User: The target is the polyhydroxyalkanoic acid system protein from Pseudomonadota.

Target sequence: MSDIHARKTHNLTLEEAKQTAQKLADQLQKEFQLDSQWQGNTLNFTRSGVKGKLDVTDKDVTVDISLGFMLKAFKGKIQAEIDKNIDKMFA

Starting minibinder sequence: MSEESRRGMRLGIRLADAEEAADEIDRRNAGSDSPEARRFARETAEFVAALHRTPQDDYDRSHELMMAFLKRAGKKHPRLRALYEKYRQ

Modelled complex:
Amino acid sequence: MSDIHARKTHNLTLEEAKQTAQKLADQLQKEFQLDSQWQGNTLNFTRSGVKGKLDVTDKDVTVDISLGFMLKAFKGKIQAEIDKNIDKMFA
Amino acid sequence: MSEESRRGMRLGIRLADAEEAADEIDRRNAGSDSPEARRFARETAEFVAALHRTPQDDYDRSHELMMAFLKRAGKKHPRLRALYEKYRQ
């Protein structure tokens, strides 16, 4: 199971929700070199030690992130930051 | 992004790099009972335990712990030595 899980309903269309997810991906690539790739309506993020995905539907968005054993020490802080960002972006 | 969030993200990325290198070393050591393999496993476990005892927002202390681990383990492991040199600046 993932270390970080967040789900939020939204009132966007599927296309608007995917565009929102793509904007996040662009910023993460620019600032932190976190590569992403779509598989259908799932945006996969990869970097050494971290694997994540963001599943988009026309009703909700779901985030799942797996953390390596070193990053698990920061699980609580990462969870809080993800919750805050998802609430803000998909409001 | 706040200054605190940016500092936390940068530390996280550096830790992820260290973890990938440590995983590679662990894979090469799989099944080995050599003194070197045991020492590396001990050093890694001690470092991870120290991270868990450190407040999550004390990024300076966590970074110091990571740098100490990279320096010590990097004496025998070129990939960890390279990360030490990369991040000591």
């Amino acid at each position: 199971m993932s270390d970080i899980h967040a789900r939020k309903t939204h009132n966007l269309t599927l296309e608007e929700a995917k565009q929102t997810a793509q904007k996040l991906a662009d910023q993460l690539q620019k600032e932190f070199q976190l590569d992403s790739q779509w598989q259908g309506n799932t945006l996969n993020f990869t970097r050494s030690g971290v694997k994540g995905k963001l599943d988009v539907t026309d009703k909700d968005v779901t985030v799942d992130i797996s953390l390596g054993f070193m990053l698990k020490a920061f699980k609580g802080k990462i969870q809080a930051e993800i919750d805050k960002n998802i609430d803000k972006m998909f409001a | 992004m706040s200054e605190e969030s940016r500092r936390g993200m940068r530390l996280g990325i550096r830790l992820a790099d260290a973890e990938e290198a440590a995983d590679e070393i662990d894979r090469r050591n799989a099944g080995s009972d050599s003194p070197e393999a045991r020492r590396f496993a001990r050093e890694t476990a001690e470092f991870v335990a120290a991270l868990h005892r450190t407040p999550q927002d004390d990024y300076d202390r966590s970074h110091e712990l990571m740098m100490a681990f990279l320096k010590r383990a990097g004496k025998k492991h070129p990939r960890l030595r390279a990360l030490y040199e990369k991040y000591r600046q």

All structures and changes in binding discussed here are predictions, not measurements. What does the binder mutation Asp17Gln do?

Model: Asp17Gln is predicted to weaken binding greatly. In the starting design, Asp17 on the binder's first helix forms a salt bridge with target Arg47. Glutamine can still make hydrogen bonds but carries no charge, and the mutant has no reliable placement on the target. The charge pair probably helps anchor this helix. The starting design remains the parent.

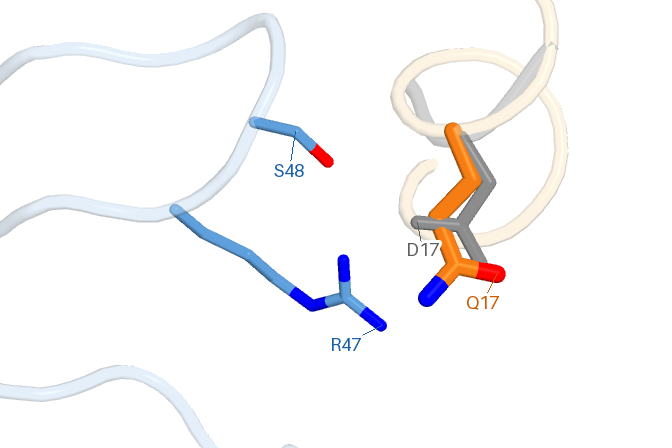
Asp17Gln laid onto the parent's pose near target Arg47 and Ser48, with the old side chain in gray, the new one in orange and target residues in blue. The close-ups each come from a single predicted structure, whose polar contacts are dashed; the text follows the consensus of the predictions, so the two can differ.

User: What about Ile13Ala, one turn earlier on that helix?

Model: Ile13Ala comes out far ahead in the prediction. Isoleucine rests against target Phe32 and Arg47, whereas alanine touches only Phe32. Elsewhere, binder Met1 and Met9 gain contact with target Glu31. A plausible reading is that the branched side chain crowds this spot, and trimming it lets the helix settle better. This design becomes the parent.

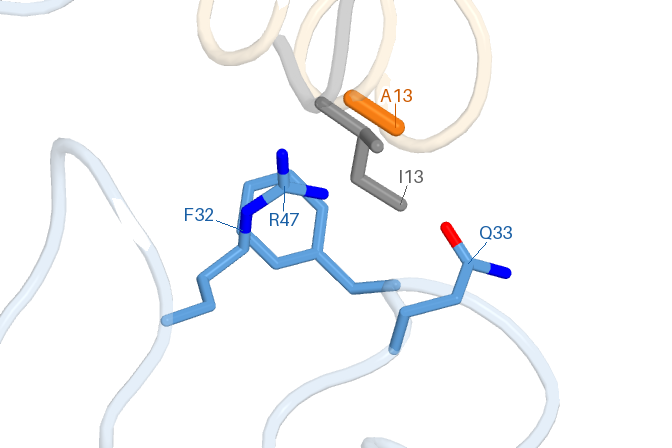
Ile13Ala beside target Phe32, Gln33 and Arg47.

User: How does His52Phe fare?

Model: The calculation strongly disfavors His52Phe. Histidine, on the binder's second helix, lies against target Ala73; with phenylalanine, no dependable binding arrangement emerges. Both side chains are flat rings, so histidine's smaller size or its polar nitrogens may be what matters. The parent keeps His52.

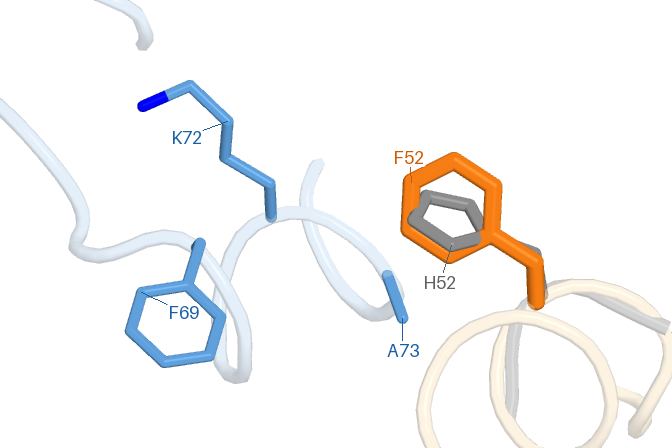
His52Phe superimposed on the parent's pose, with target Phe69, Lys72 and Ala73.

User: What happens with Ala13Glu?

Model: Predicted binding is sharply reduced by Ala13Glu. Alanine's methyl group meets target Phe32, but the glutamate design cannot be positioned with any certainty. Although target Arg47 is near enough to suggest a salt bridge, a longer, charged side chain seems to fit poorly beside the aromatic ring. Ala13 stays.

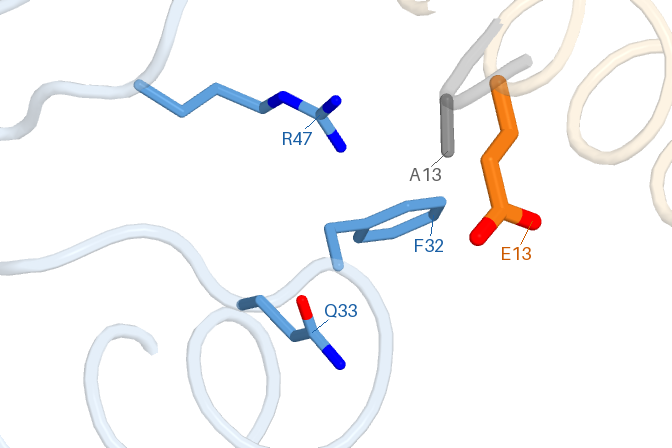
Ala13Glu with target Phe32, Gln33 and Arg47.

User: And the double mutation Glu19Asp/Phe69Met?

Model: Glu19Asp/Phe69Met comes out far behind in the prediction. Glu19, on the binder's first helix, lies along target Gly68, Phe69 and Met70 and hydrogen-bonds to the backbone of Phe69 and Met70. Aspartate touches the same residues but loses the bond to target Phe69. On the third helix, the binder's own Phe69 only grazes target Met70, and methionine makes fuller contact, while binder Ala18 loses its contact with that residue. The shorter reach of aspartate is a likely cause, though the mutations are not tested separately. Neither is kept.

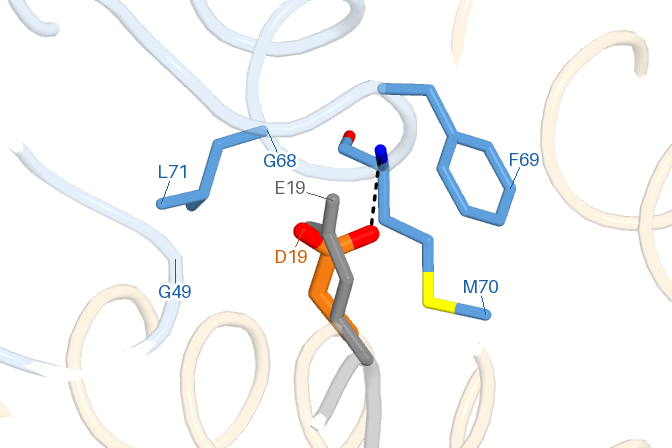
Glu19Asp among target Gly49, Gly68, Phe69, Met70 and Leu71.

User: What comes of Arg6Glu/Glu19Met?

Model: Arg6Glu/Glu19Met is heavily disfavored by the calculation, which yields no trustworthy complex. Binder Arg6, early in the first helix, forms a salt bridge with target Glu31, and glutamate would put like charges together. Methionine at binder position 19 lacks the carboxylate that bonds to the backbone of target Phe69 and Met70. Either loss could be responsible, and the parent is unchanged.

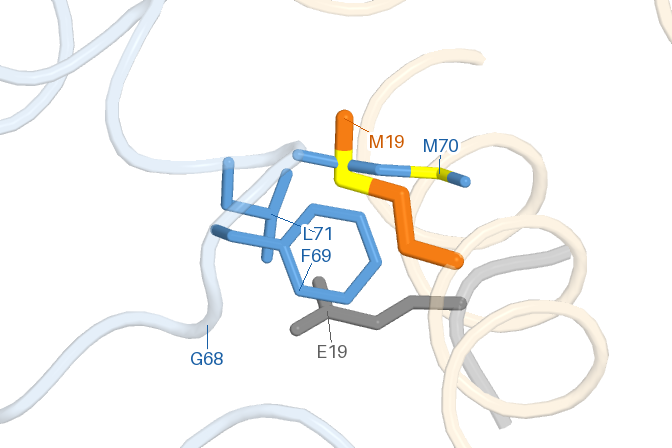
Glu19Met laid onto the parent's pose by target Gly68, Phe69, Met70 and Leu71.

User: How about Glu19Tyr on its own?

Model: With Glu19Tyr, predicted binding is greatly reduced. The parent's hydrogen bonds to the backbone of target Phe69 and Met70 give way to a complex too uncertain to interpret. A carboxylate is well suited to accepting bonds from exposed backbone NH groups, and a bulky phenol probably cannot reproduce that geometry. Glu19 is retained.

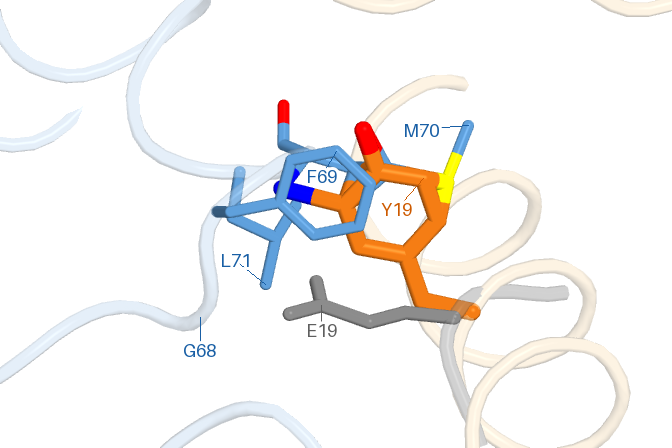
Glu19Tyr next to target Gly68, Phe69, Met70 and Leu71.

User: What does Met1Lys do at the binder's N-terminus?

Model: Met1Lys is predicted to weaken binding. Methionine, in the loop before the first helix, leans on target Gln27 and Glu31, while lysine makes no lasting contact despite the nearby acid. Binder Glu20 gains a salt bridge with target Arg47, and binder Phe69 meets target Met70, but these do not compensate. Lysine on a flexible terminus may simply prefer water. The mutation is dropped.

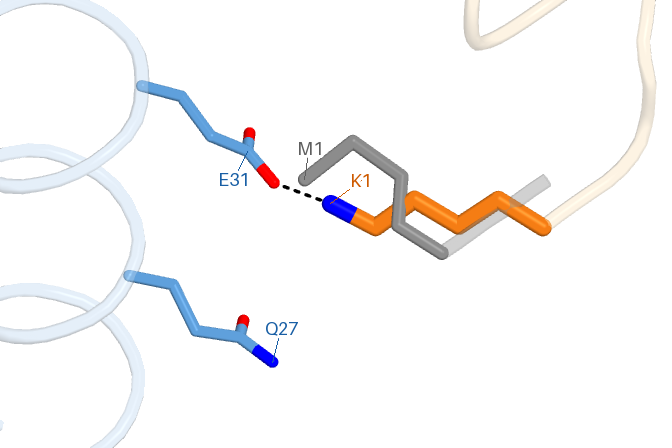
Met1Lys near target Gln27 and Glu31.

User: What is the result for Ala13Trp/His52Ile?

Model: Ala13Trp/His52Ile falls far behind the parent in the prediction, with no well-defined position on the target. In the parent, Ala13 touches target Phe32 and His52 touches target Ala73. Tryptophan puts a very large ring where even isoleucine appears crowded, and the other mutation swaps a polar ring for a branched hydrocarbon. Both may contribute, and neither is carried forward.

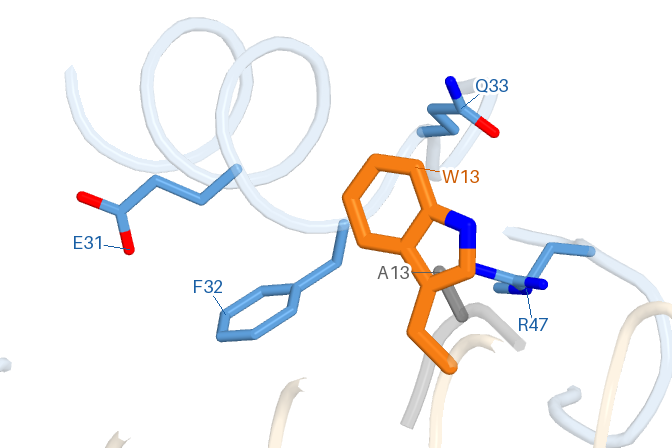
Ala13Trp with target Glu31, Phe32, Gln33 and Arg47.

User: And Leu15Glu/Ala16Leu, in the middle of the first helix?

Model: Leu15Glu/Ala16Leu is predicted to weaken binding severely. Binder Leu15 nestles against target Leu71 and Phe74, while Ala16 only brushes target Arg47, Ser48 and Leu71. The mutant's placement is too doubtful to show new contacts. Burying a charge against hydrophobic side chains is usually costly, which casts suspicion on Leu15Glu, but this design cannot separate the two mutations. The parent stands.

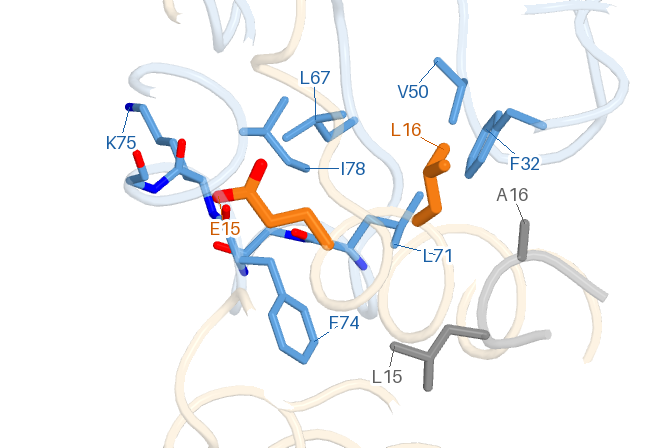
Leu15Glu/Ala16Leu overlaid on the parent's pose, with target residues including Phe32, Val50, Leu71, Phe74 and Ile78.

User: How does Met9Asn compare with the parent?

Model: Met9Asn is disfavored by the calculation. Methionine on the first helix contacts target Glu31, and asparagine touches both Glu31 and Phe32. Binder Ser5 gains a hydrogen bond to target Lys84, Glu20 a salt bridge with target Arg47, and Leu51 a contact with target Ala73. Meanwhile, binder Met1 and Ala18 part from target Glu31 and Met70, respectively. These mixed changes do not clearly explain the outcome. Met9 stays.

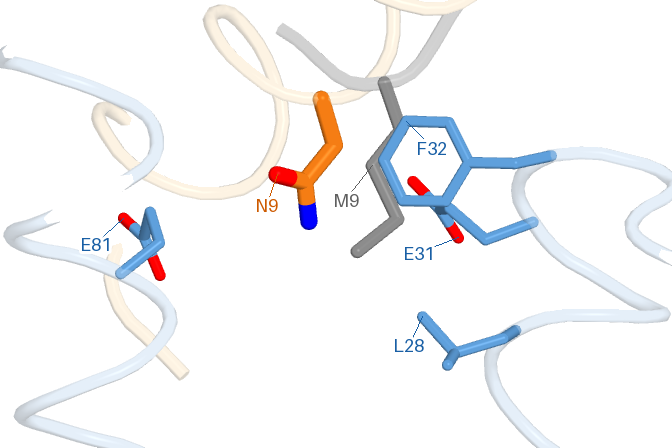
Met9Asn beside target Leu28, Glu31, Phe32 and Glu81.

User: What about a hydrophobic residue there, Met9Ile?

Model: Met9Ile greatly reduces predicted binding. Isoleucine leaves target Glu31 for Phe32, Lys77, Ile78 and Glu81, and the binder shifts on the target. Binder Arg10 now pairs with target Glu31, the Ala13 backbone bonds to target Arg47, and Leu15 reaches target Met70. Lost are the hydrogen bond from binder Ser5 to target Glu81 and the contacts of Met1 with target Glu31 and Ala13 with target Phe32. Methionine's long, flexible chain may seat the helix in a way that neither shorter, branched replacement can, and it is kept.

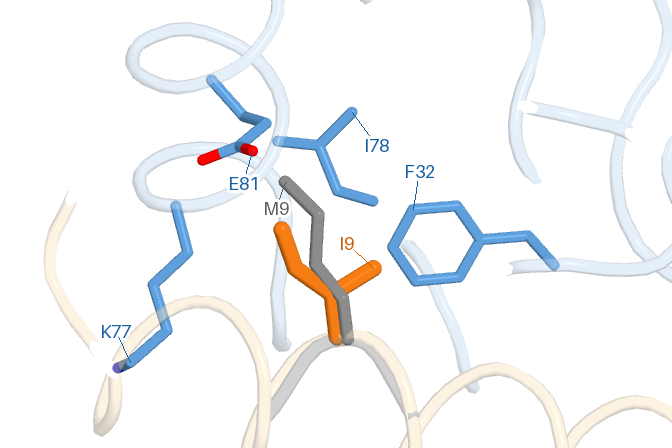
Met9Ile with the parent laid onto the new pose, near target Phe32, Lys77, Ile78 and Glu81.

User: What does His52Tyr give?

Model: His52Tyr comes out behind in the prediction. Tyrosine keeps histidine's contact with target Ala73, adds Lys72 and hydrogen-bonds to the backbone of target Phe69, while binder Ala18 loses touch with target Met70. The setback is smaller than with phenylalanine, suggesting that a polar group helps here, but the local contacts do not explain why tyrosine trails histidine. The parent is retained.

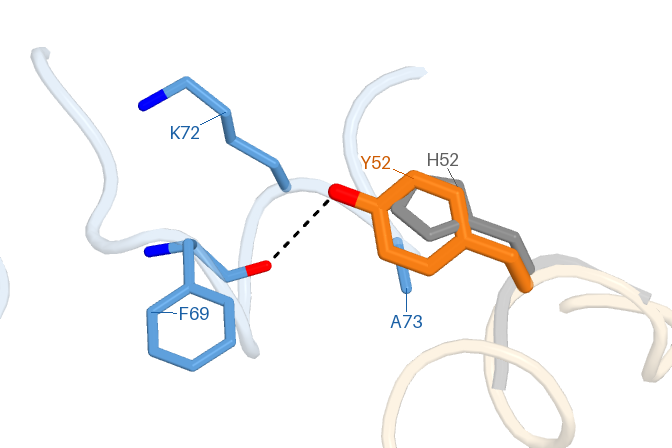
His52Tyr with target Phe69, Lys72 and Ala73.

User: How does Ala16Leu/Thr44Lys fare?

Model: Ala16Leu/Thr44Lys is predicted to strengthen binding. Where alanine hardly reaches the target, leucine fits against its Phe32, Gly49, Val50 and Leu71. On the second helix, Lys44 contacts target Phe69, as threonine does. Binder Glu19 also gains contact with target Gly49, Glu20 a salt bridge with target Arg47, and Asp23 a hydrogen bond to target Ser48, while Met1 leaves target Glu31.

Leucine filling a hydrophobic hollow is an appealing explanation, although neither mutation is isolated. The result also points to Leu15Glu as the likelier problem in the earlier pair. This design becomes the parent, with both mutations.

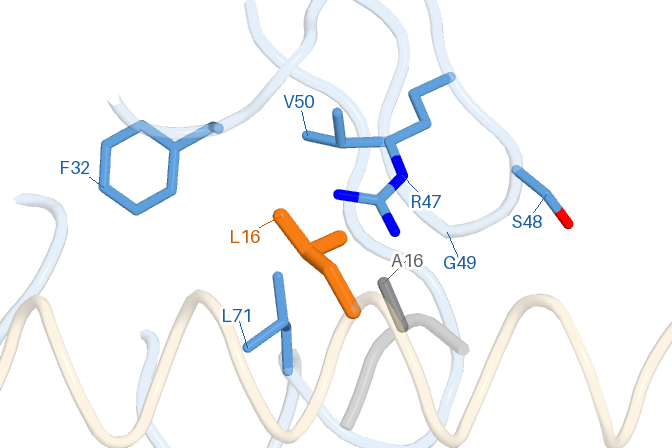
Ala16Leu among target Phe32, Arg47, Ser48, Gly49, Val50 and Leu71.

User: What does Glu19Arg do on this parent?

Model: Glu19Arg is strongly disfavored by the calculation. Glutamate sits against target Gly49, Gly68, Phe69 and Met70, keeping its backbone hydrogen bonds, whereas the arginine design finds no convincing way to dock. Arginine is longer and donates hydrogen bonds instead of accepting them. Taken with the other replacements, this suggests that the site needs an acceptor with glutamate's reach. Glu19 stays.

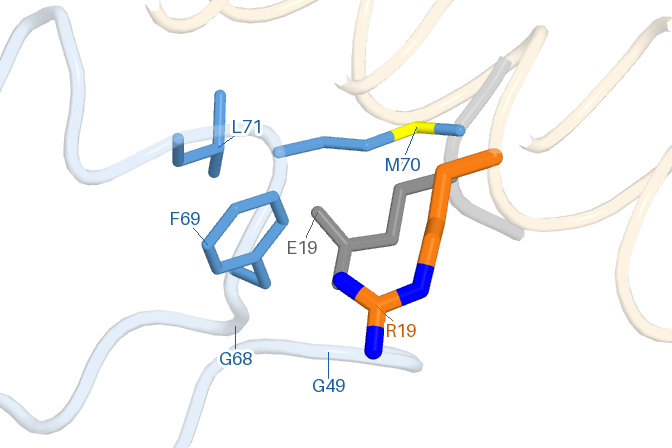
Glu19Arg near target Gly49, Gly68, Phe69, Met70 and Leu71.

User: And His52Met?

Model: Predicted binding is reduced with His52Met. In this parent, histidine touches target Lys72 and Ala73, and methionine holds on to Ala73 alone. Binder Ala18 also loses target Met70, and Lys44 loses target Phe69. A flexible, nonpolar chain seems an incomplete substitute for a compact polar ring, so histidine is kept.

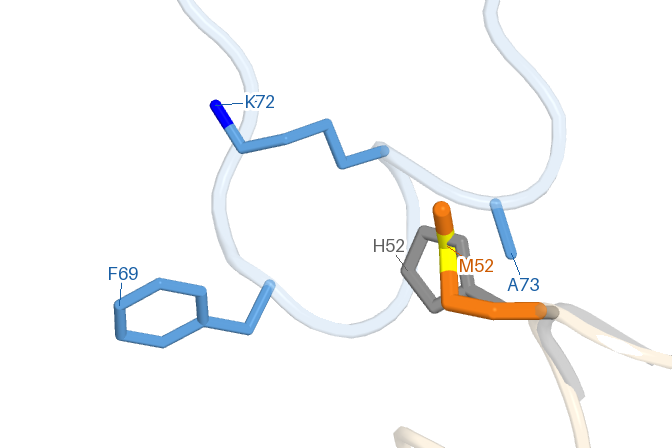
His52Met beside target Phe69, Lys72 and Ala73.

User: What about Ser5Gln, near the start of the first helix?

Model: Ser5Gln leaves predicted binding essentially unchanged. Serine hydrogen-bonds to target Glu81 and Lys84, while glutamine merely skims target Glu81 and Asn85. Those bonds apparently add little, perhaps because water competes for them at the edge of the interface. The parent keeps Ser5.

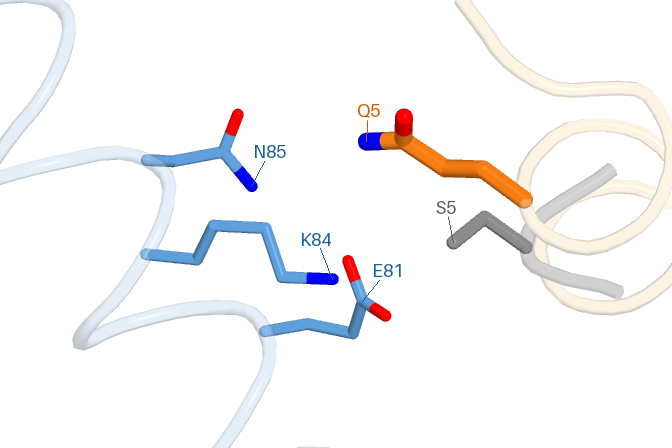
Ser5Gln with target Glu81, Lys84 and Asn85.

User: What happens with Gly8Leu?

Model: Gly8Leu comes out ahead in the prediction. Glycine, on the first helix, has no consistent contact with the target, whereas leucine lies against target Phe74 and Lys77. Binder His52 gains a hydrogen bond to the backbone of target Phe69, although Glu19 and Lys44 no longer nestle against that residue and Ala18 loses target Met70. Leucine probably helps by covering the aromatic ring and the hydrocarbon part of the lysine, and it may also steady the helix. The mutation is carried forward.

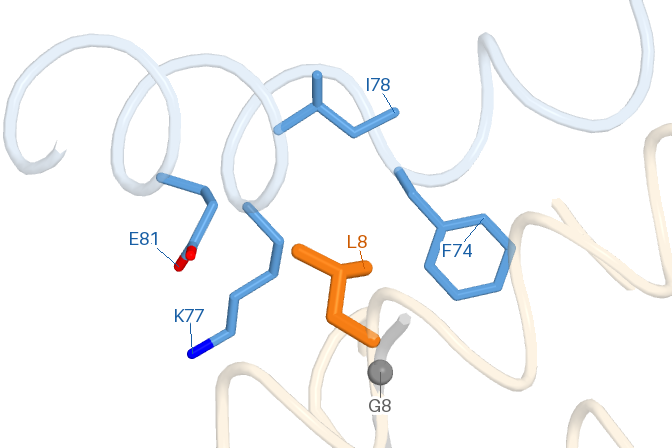
Gly8Leu next to target Phe74, Lys77, Ile78 and Glu81.

User: Which design is the best overall?

Model: It is Gly8Leu/Ile13Ala/Ala16Leu/Thr44Lys, which comes out far ahead of the starting design in the prediction and has a confidently modelled interface.

Final sequence: MSEESRRLMRLGARLLDAEEAADEIDRRNAGSDSPEARRFAREKAEFVAALHRTPQDDYDRSHELMMAFLKRAGKKHPRLRALYEKYRQ

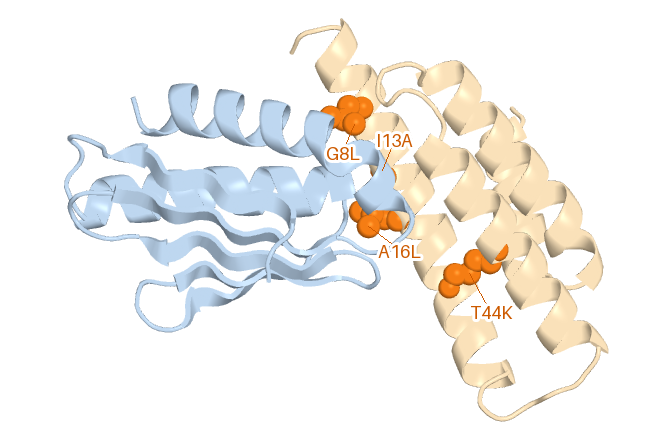
The final complex, with the target in pale blue, the binder in pale orange and side chains that differ from the start as orange spheres.

User: What does this target want from a binder?

Model: The predictions favor a first helix with a hydrophobic face of well-matched side chains. Binder Leu8, Leu11 and Leu15 gather around target Phe74, and Leu16 reaches target Phe32, Val50 and Leu71. Beside target Phe32, they favor a small alanine at binder position 13 and a flexible methionine at 9. Binder Phe47, Val48, Leu51 and Tyr59 extend the cover over target Phe69, Met70 and Phe74, though no mutation tests them.

Among polar residues, the predictions favor an acid at binder position 17 for target Arg47, glutamate at 19 for the backbone of target Phe69 and Met70, and histidine at 52 beside target Lys72 and Ala73. Binder position 5 appears more tolerant.

They disfavor neutralizing binder Asp17, replacing Glu19 or His52, enlarging Ala13, shortening Met9 or putting lysine at position 1. Acids at binder positions 6 and 15 are also suspect, though each appears only in a double mutation. Added bulk seems to be favored where a small residue leaves hydrophobic target surface uncovered, as at binder position 8 and probably 16.